Target, an (R)-specific enoyl-CoA hydratase from Planococcaceae: MLLSKDYRLGKSFEELEVGASLQITENIEDKDLLLYLGLTNDSNPLYIQHEYAALTKYEKPIVPAIMLNGIVTSAISKYLPGPGSYVSAIQLNYPTPMYHNETLQMHLQIISKREDTRDIIIRIEGKNQSEEVVIYGDVTVLPPTKLV

Starting design, a 94-residue minibinder: NRTYDWLRRAMRELFAAFLEIIDDIRDNDPDLVDDADEAEDEIEDLEDQIEDTLDAGERGELDEQDVVVEVLQLTRGAIIAAMALIAAYFASPN

This is the structural model for those sequences.
């Protein structure tokens, strides 16, 4: 895989419209989970140790909630508004844990544009394959400033 | 052991992804071939150490929590090796 050295910018504040939305489907693959746990040196047995997790109310290992945030911010960086976006605040809740090998269906929608701060509020709702909400809330984003 | 089976499978997938990135850089930047070879050697050595750690856990020579800690530390080492090569690629004029 050749790594790109070029970049493009996403939509500016002026180009964004309330109601603009994005639907994505993502999996957290086992290698991505191991990468996260190794990167952060997070050995929490709830994320990985099957015998420990079996003794908890969760019954089996769960995906760290922060990895779901990564899927959200990646979608913001890639698509809505896209590259150059700055996430200034996150308010997200995780009512149902996501388990290994589950599919995340994520919906992002701009619900507000704020003229005084020139940022947007993006509403998040993510569900597993059983339609249970695993993540929801709002993210505040400063869109990119167009170059020249 | 389901934890060790998971770790082995996840590690093999992750390290294969690292090696693919290294191959791409080697193929596309001749100034980085030696750096790519060094990163590959380091990552393969870390892979062997993880396999040895998992084998020791399966033999009961290490408890499961110690196996997890060691595998994560070795995985972090591989991440650092891959990141060093990626940084060199972005700094390269090629």
């Amino acid at each position: 895989m050749l790594l790109s050295k070029d970049y493009r910018l996403g939509k500016s504040f002026e180009e964004l419209e309330v109601g603009a939305s994005l639907q994505i489907t993502e999996n957290i693959e086992d290698k991505d989970l191991l990468l996260y746990l190794g990167l952060t040196n997070d050995s929490n047995p709830l994320y990985i140790q099957h015998e420990y997790a079996a003794l908890t109310k969760y019954e089996k290992p769960i995906v760290p909630a922060i990895m779901l945030n990564g899927i959200v911010t990646s979608a913001i960086s890639k698509y809505l508004p896209g590259p150059g976006s700055y996430v200034s605040a996150i308010q997200l809740n995780y009512p149902t844990p996501m388990y290994h090998n589950e599919t995340l269906q994520m919906h992002l929608q701009i619900i507000s544009k704020r003229e005084d701060t020139r940022d947007i509020i993006i509403r998040i709702e993510g569900k597993n394959q059983s339609e249970e909400v695993v993540i929801y809330g709002d993210v505040t984003v400063l869109p990119p400033t167009k170059l020249v | 052991n389901r934890t060790y089976d998971w770790l082995r499978r996840a590690m093999r997938e992750l390290f294969a992804a690292f090696l693919e990135i290294i191959d791409d850089i080697r193929d596309n930047d001749p100034d980085l071939v030696d750096d790519a070879d060094e990163a590959e050697d380091e990552i393969e050595d870390l892979e062997d150490q993880i396999e040895d750690t998992l084998d020791a856990g399966e033999r009961g020579e290490l408890d499961e929590q110690d196996v997890v800690v060691e595998v994560l530390q070795l995985t972090r080492g591989a991440i650092i090796a891959a990141m060093a090569l990626i940084a060199a690629y972005f700094a390269s004029p090629n």

The site centres on a helical stretch of the target, where Asp30 and Lys31 lead into a nonpolar surface of Leu33, Leu34, Leu35, Leu37, Gly38 and Leu39. It extends to the mostly looped segment from Asn41 to His50, to His100, and to the N-terminal loop from Met1 to Lys5. The binder meets it with helices 1 and 3. All structures here are computed, and the effect of every swap is inferred from prediction rather than measured.

## Mutant 1: Tyr89Phe

Binder Tyr89, in helix 3, lies against target Leu2 and Lys5, and its backbone hydrogen-bonds to Lys5. The Tyr89Phe mutant is predicted to be a better binder and becomes the best design so far. Phe89 keeps both Lys5 contacts and trades Leu2 for Leu3, while binder Asp24 and Ile25 pick up target Leu2 and Leu3, respectively. A ring without the hydroxyl may settle more easily among these leucines.

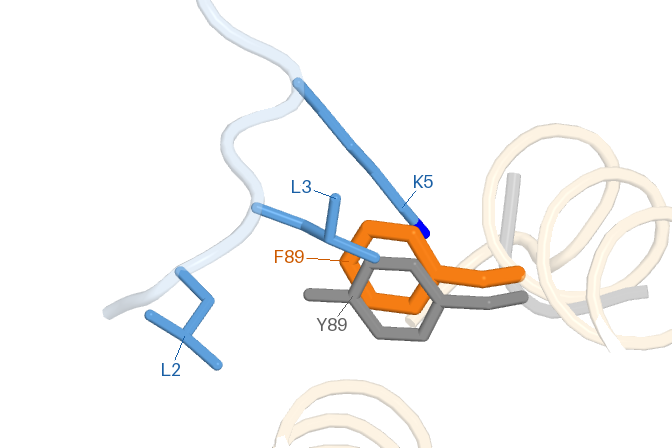
Tyr89Phe beside target Leu2, Leu3 and Lys5, with the old side chain gray, the new one orange and the target's residues blue. The close-ups each come from a single predicted structure, whose polar contacts are dashed; the text counts only contacts that most of the models share.

## Mutant 2: Gln65Arg and Phe90Tyr

In helix 3, Gln65 grazes target Gln49 and Phe90 rests on target Lys5. The two swaps leave the binder stronger in prediction, and both are carried forward. Arg65 still only grazes Gln49 in this model, whereas Tyr90 keeps Lys5 and adds a hydrogen bond to the backbone of target Ser4. That bond is a plausible source of the gain, though the pairing prevents a firm assignment.

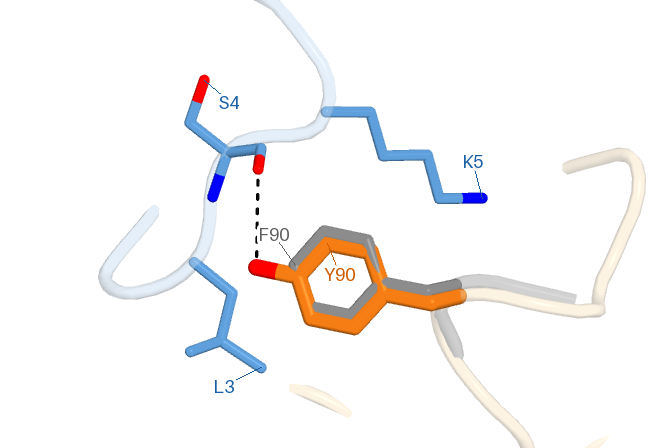
Phe90Tyr with target Leu3, Ser4 and Lys5.

## Mutant 3: Asp24Tyr and Glu64Ala

Asp24 in helix 1 touches target Met1 and Leu2 and hydrogen-bonds to the Leu2 backbone; Glu64 in helix 3 hydrogen-bonds to target Gln49. With both swaps introduced, predicted affinity falls, and neither is kept. Tyr24 shifts to Leu2 and Leu3, bonding to the latter's backbone, and binder Asn28 and Phe89 lose Met1. Ala64 gives up the Gln49 bond. Either disturbance could be responsible.

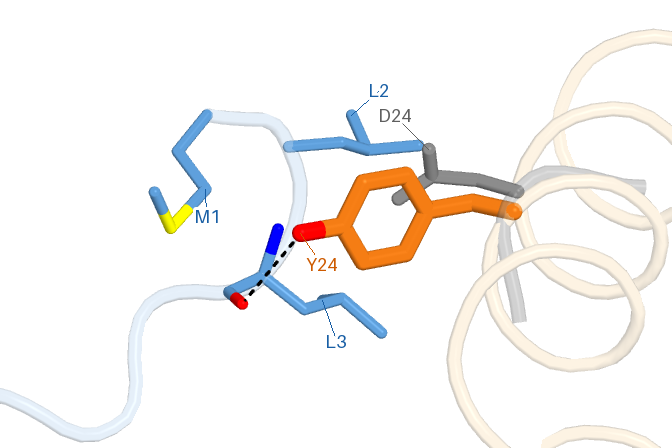
Asp24Tyr with target Met1, Leu2 and Leu3.

## Mutant 4: Tyr90Asn

Binder Tyr90 bonds to the backbone of target Ser4 and leans on Lys5. Modelled binding of Tyr90Asn is weaker than that of the best design so far. Asn90 makes no lasting target contact, and binder Asp24 and Trp6 also lose contacts. Asparagine can form hydrogen bonds, but probably lacks the reach and packing surface of tyrosine.

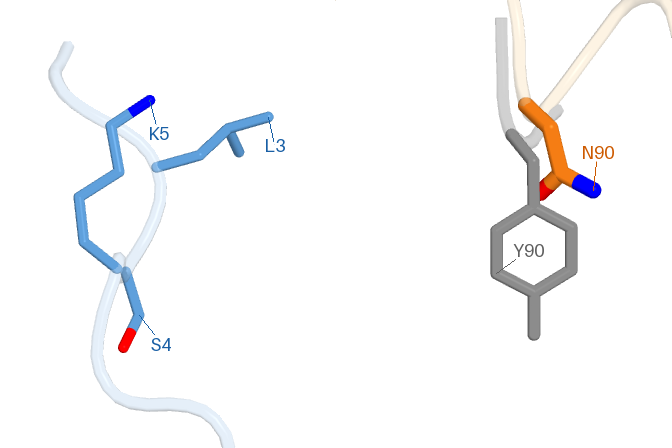
Tyr90Asn with target Leu3, Ser4 and Lys5.

## Mutant 5: Glu13Gln and Glu64Lys

Glu13 in helix 1 lies against target Lys31, and binder Glu64 bonds to target Gln49. With these swaps, the binder is predicted to bind far less tightly. Gln13 still touches Lys31; Lys64 touches Gln49 without the hydrogen bond and forms a salt bridge with target Glu51. Losing that bond, or the negative charge near Lys31, may outweigh the new bridge, although the contacts hardly explain so large a drop.

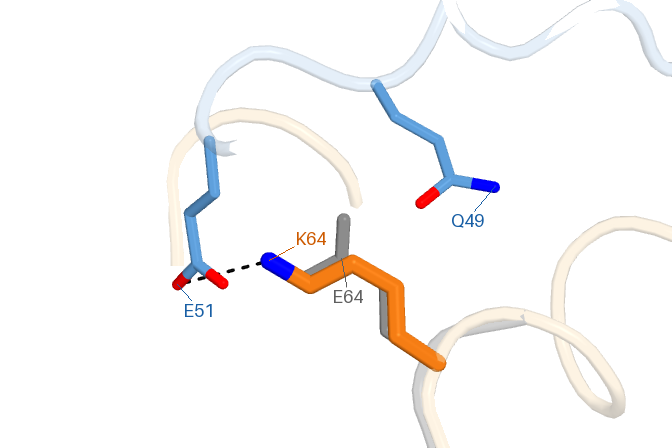
Glu64Lys with target Gln49 and Glu51.

## Mutant 6: Arg2Ala, Leu72His and Ile79Lys

Arg2 in helix 1 touches target His50. In helix 3, Leu72 meets target Leu37 and Ser43, and Ile79 covers Leu35, Gly38 and Leu39. Predicted binding goes down sharply with the three swaps. The binder can no longer be placed reliably, so its new contacts are unknown. Polar or charged groups facing the leucine-rich surface are a likely cause, since burial strips their water without supplying a partner.

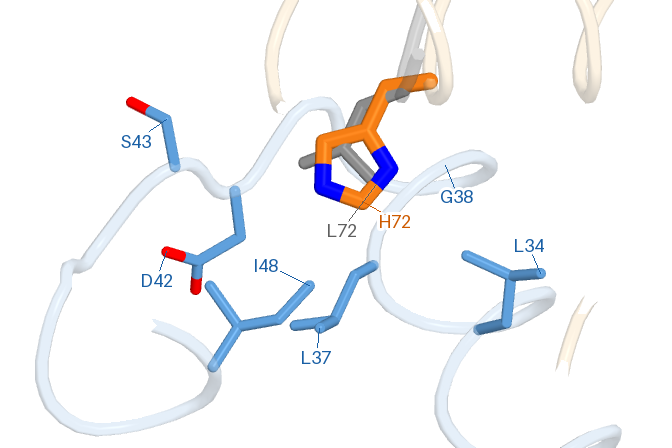
Leu72His with target Leu34, Leu37, Gly38, Asp42, Ser43 and Ile48.

## Mutant 7: Leu7Phe

Leu7 in helix 1 sits against target Ile48. Leu7Phe is computed to be a roughly neutral change and is not kept. Phe7 reaches target Leu34 as well as Ile48, and binder Thr3 gains contact with Ile48 while Val68 loses it. The larger ring seems to redistribute the packing without improving it.

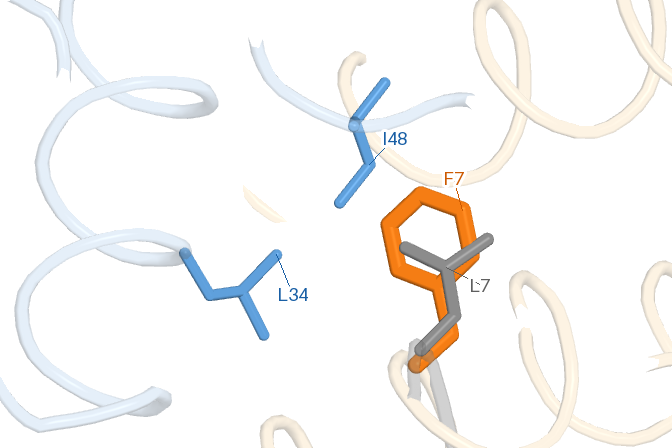
Leu7Phe with target Leu34 and Ile48.

## Mutant 8: Gln73Leu

Gln73 in helix 3 only brushes target Asn41. Gln73Leu leaves a binder that is expected to be weaker. Leu73 finds no persistent partner on the target. The contacts say little about why; a polar side chain may simply suit this edge of the interface better.

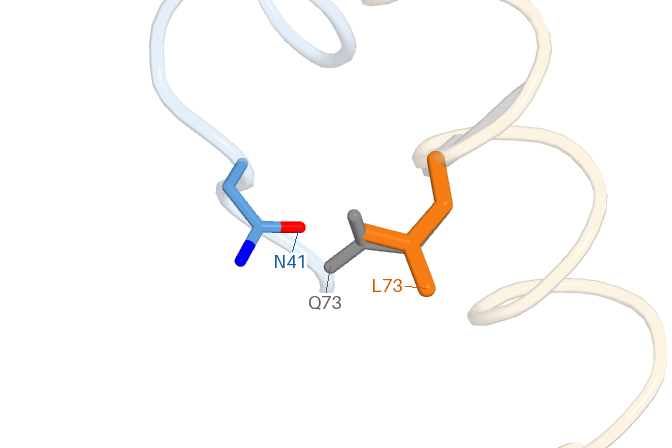
Gln73Leu with target Asn41.

## Mutant 9: Arg9Ala, Asp24Ser and Tyr90Met

Arg9 in helix 1 forms a salt bridge with target Asp30, while binder Asp24 and Tyr90 hydrogen-bond to the backbone of the target's N-terminal loop. With all three replaced, computed affinity falls steeply. Ala9 loses Asp30, Ser24 scarcely reaches Met1, and Met90 retains only packing against Lys5. Binder Asn28 and Phe89 also leave Met1. The lost polar interactions probably add up, in unknown shares.

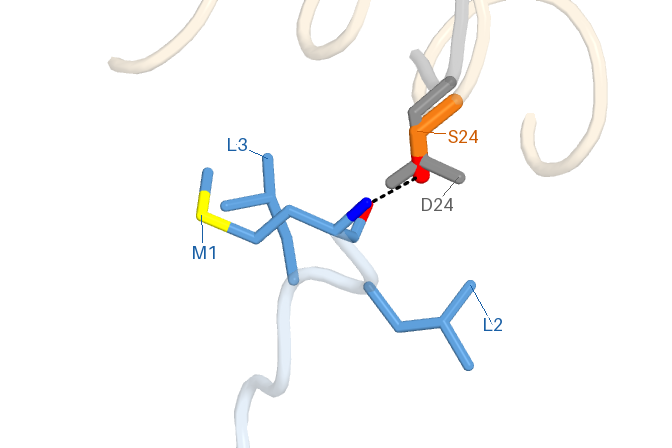
Asp24Ser with target Met1, Leu2 and Leu3.

## Mutant 10: Ala10Thr, Arg65Tyr and Phe89Tyr

Ala10 in helix 1 fits against target Asp30 and Leu34, binder Arg65 grazes Gln49, and Phe89 touches Met1, Leu3 and Lys5. This mutant's predicted binding is far weaker than that of the best design so far. Thr10 adds target Lys31, and Tyr65 and Tyr89 gain hydrogen bonds to Ser43 and the Leu3 backbone, respectively. However, binder Trp6 loses its bond to His100, and Ile25 and Asn28 lose their N-terminal contacts. The branched threonine may displace helix 1, and the return to Tyr89 undoes an earlier gain.

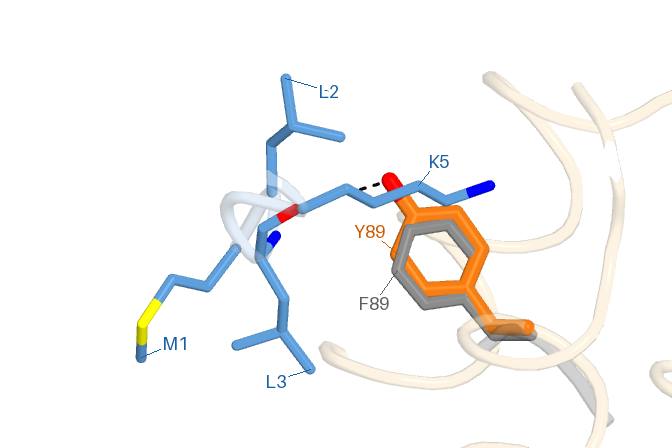
Phe89Tyr with target Met1, Leu2, Leu3 and Lys5.

## Mutant 11: Leu14Ile, Arg65Gln and Phe89Tyr

Leu14 in helix 1 nestles among target Lys31, Leu34 and Leu35; binder Arg65 lies near Gln49, and Phe89 against the N-terminal loop. With these swaps, the modelled binder holds the target far less tightly. No dependable arrangement of the complex emerges. Isoleucine branches closer to the backbone and may fit poorly, but its effect cannot be separated from those of the two reversions.

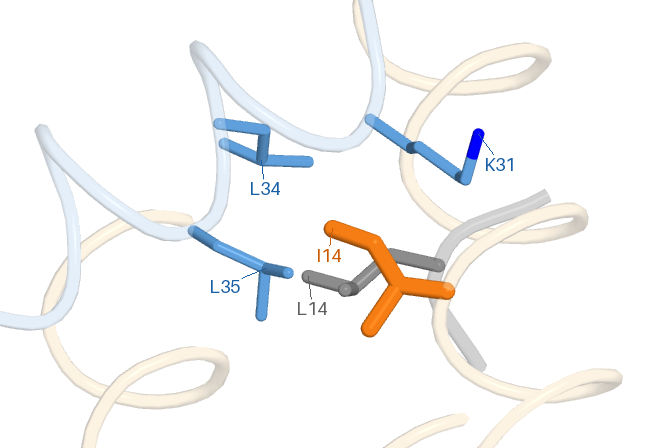
Leu14Ile with target Lys31, Leu34 and Leu35.

## Mutant 12: Arg9Tyr, Met11Lys and Ala17Asp

All three positions lie in helix 1: Arg9 pairs with target Asp30, Met11 brushes Leu34, and Ala17 has no consistent partner. Predicted binding goes up, and this mutant becomes the best design so far. Tyr9 packs against Asp30 in place of the salt bridge, Lys11 remains marginal, and Asp17 forms a salt bridge with target Lys31. A second carboxylate near that lysine, a turn from Glu13, is a reasonable explanation, though no mutant isolates it.

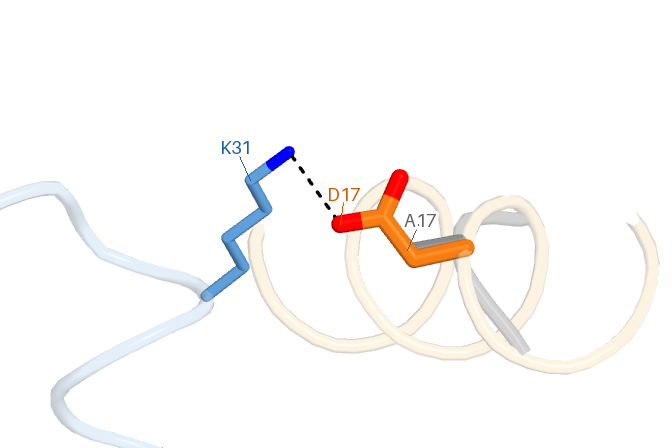
Ala17Asp with target Lys31.

## Mutant 13: Leu72Gln

Binder Leu72 rests on target Leu37 and Ser43. Leu72Gln is predicted to be a much worse binder. Gln72 hydrogen-bonds to the backbones of target Leu37 and Asn41, but leaves Ser43. Amid other shifts, binder Trp6 loses Leu34 and its His100 bond, and Arg65 loses a bond to Ser43 present in the best design so far. The new hydrogen bonds probably fail to repay the cost of burying an amide.

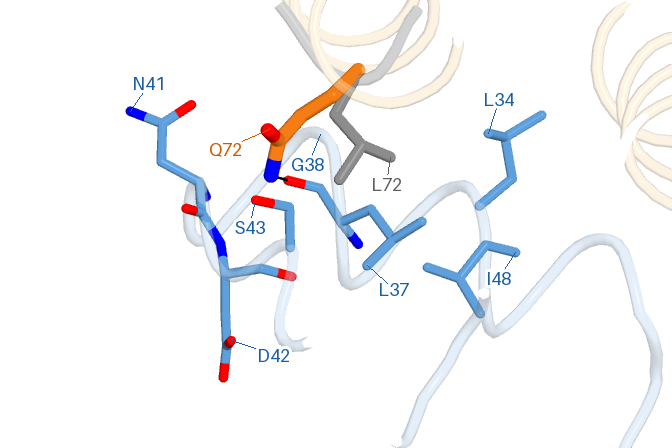
Leu72Gln with target Leu34, Leu37, Gly38, Asn41, Asp42, Ser43 and Ile48.

## Mutant 14: Arg65His

Binder Arg65 now hydrogen-bonds to both the side chain and backbone of target Ser43. Arg65His leaves the binder about equally good in prediction, and arginine stays. His65 bonds to target Gln49 instead, so one polar contact may compensate for another.

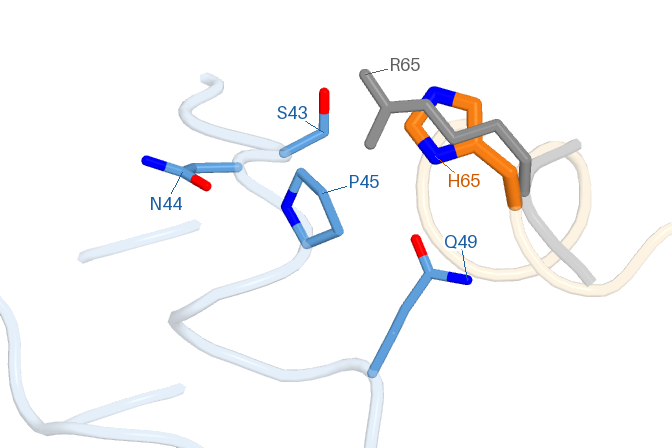
Arg65His with target Ser43, Asn44, Pro45 and Gln49.

## Mutant 15: Arg2Lys and Trp6Tyr

Binder Arg2 touches target His50. Trp6, also in helix 1, spans target Asp30, Leu33, Leu34, Ile48, His50 and His100, hydrogen-bonding to Asp30 and His100. With the pair swapped, predicted affinity falls. Lys2 keeps His50, while Tyr6 loses Leu34 and the Asp30 bond. The smaller ring is the likelier cause, though neither swap is tested alone.

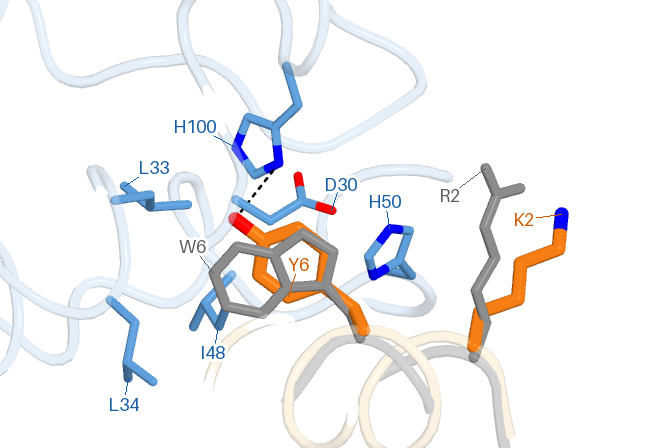
Trp6Tyr and Arg2Lys with target Asp30, Leu33, Leu34, Ile48, His50 and His100.

## Mutant 16: Glu13Ser, Asp17Tyr and Leu72Phe

Binder Glu13 and Asp17 both touch target Lys31, the latter through a salt bridge, and Leu72 meets Leu37 and Ser43. Computed binding of this mutant is weaker than that of the best design so far. Ser13 and Tyr17 still touch Lys31 but offer it no charge. Phe72 spreads onto target Leu34, Gly38, Asp42 and Ile48, while binder Arg76 and Ile79 lose Gly38. Lost charge pairing, or a ring that props helix 3 away, could explain the decline.

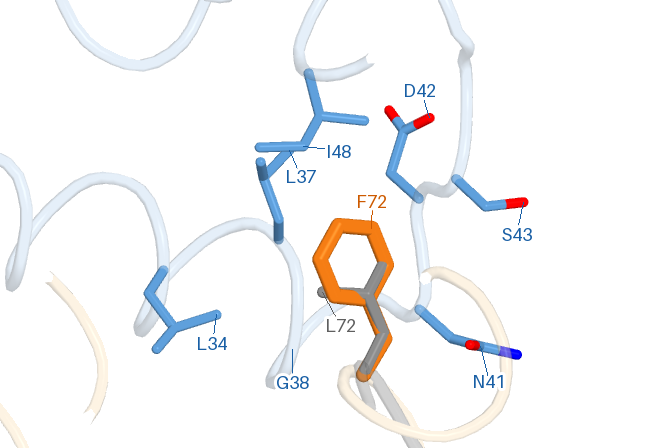
Leu72Phe with target Leu34, Leu37, Gly38, Asn41, Asp42, Ser43 and Ile48.

## The final design

The best design overall is mutant 12: NRTYDWLRYAKRELFADFLEIIDDIRDNDPDLVDDADEAEDEIEDLEDQIEDTLDAGERGELDERDVVVEVLQLTRGAIIAAMALIAAFYASPN

It carries Arg9Tyr, Met11Lys, Ala17Asp, Gln65Arg, Tyr89Phe and Phe90Tyr. It is predicted to bind far better than the starting design, and its interface is modelled with confidence.

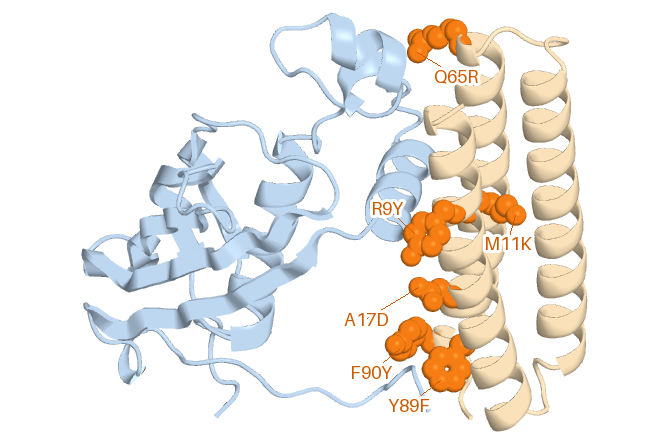
The final complex, with the target pale blue, the binder pale orange and side chains that differ from the start as orange spheres.

## What the target wants

The predictions favor a nonpolar centre, with binder Leu14, Leu72 and Ile79 against the target's leucine-rich helix and Trp6 bridging to His100. The evidence is most direct for Leu72, as the others change only in combination. At the target's N-terminal loop, they favor Phe89 over tyrosine, together with Tyr90 and probably Asp24 to hydrogen-bond to the backbone. Designs also fare better with acidic residues at 13 and 17 beside target Lys31, and with Glu64 beside Gln49, although these preferences rest on grouped swaps. Position 7 tolerates phenylalanine, and position 65 histidine.

The predictions disfavor polar or charged residues in the nonpolar centre, smaller side chains at 6 and 90, and leucine in place of Gln73. A new hydrogen bond or salt bridge is not enough on its own: several mutants with large predicted losses gain one while giving up contacts that were already in place.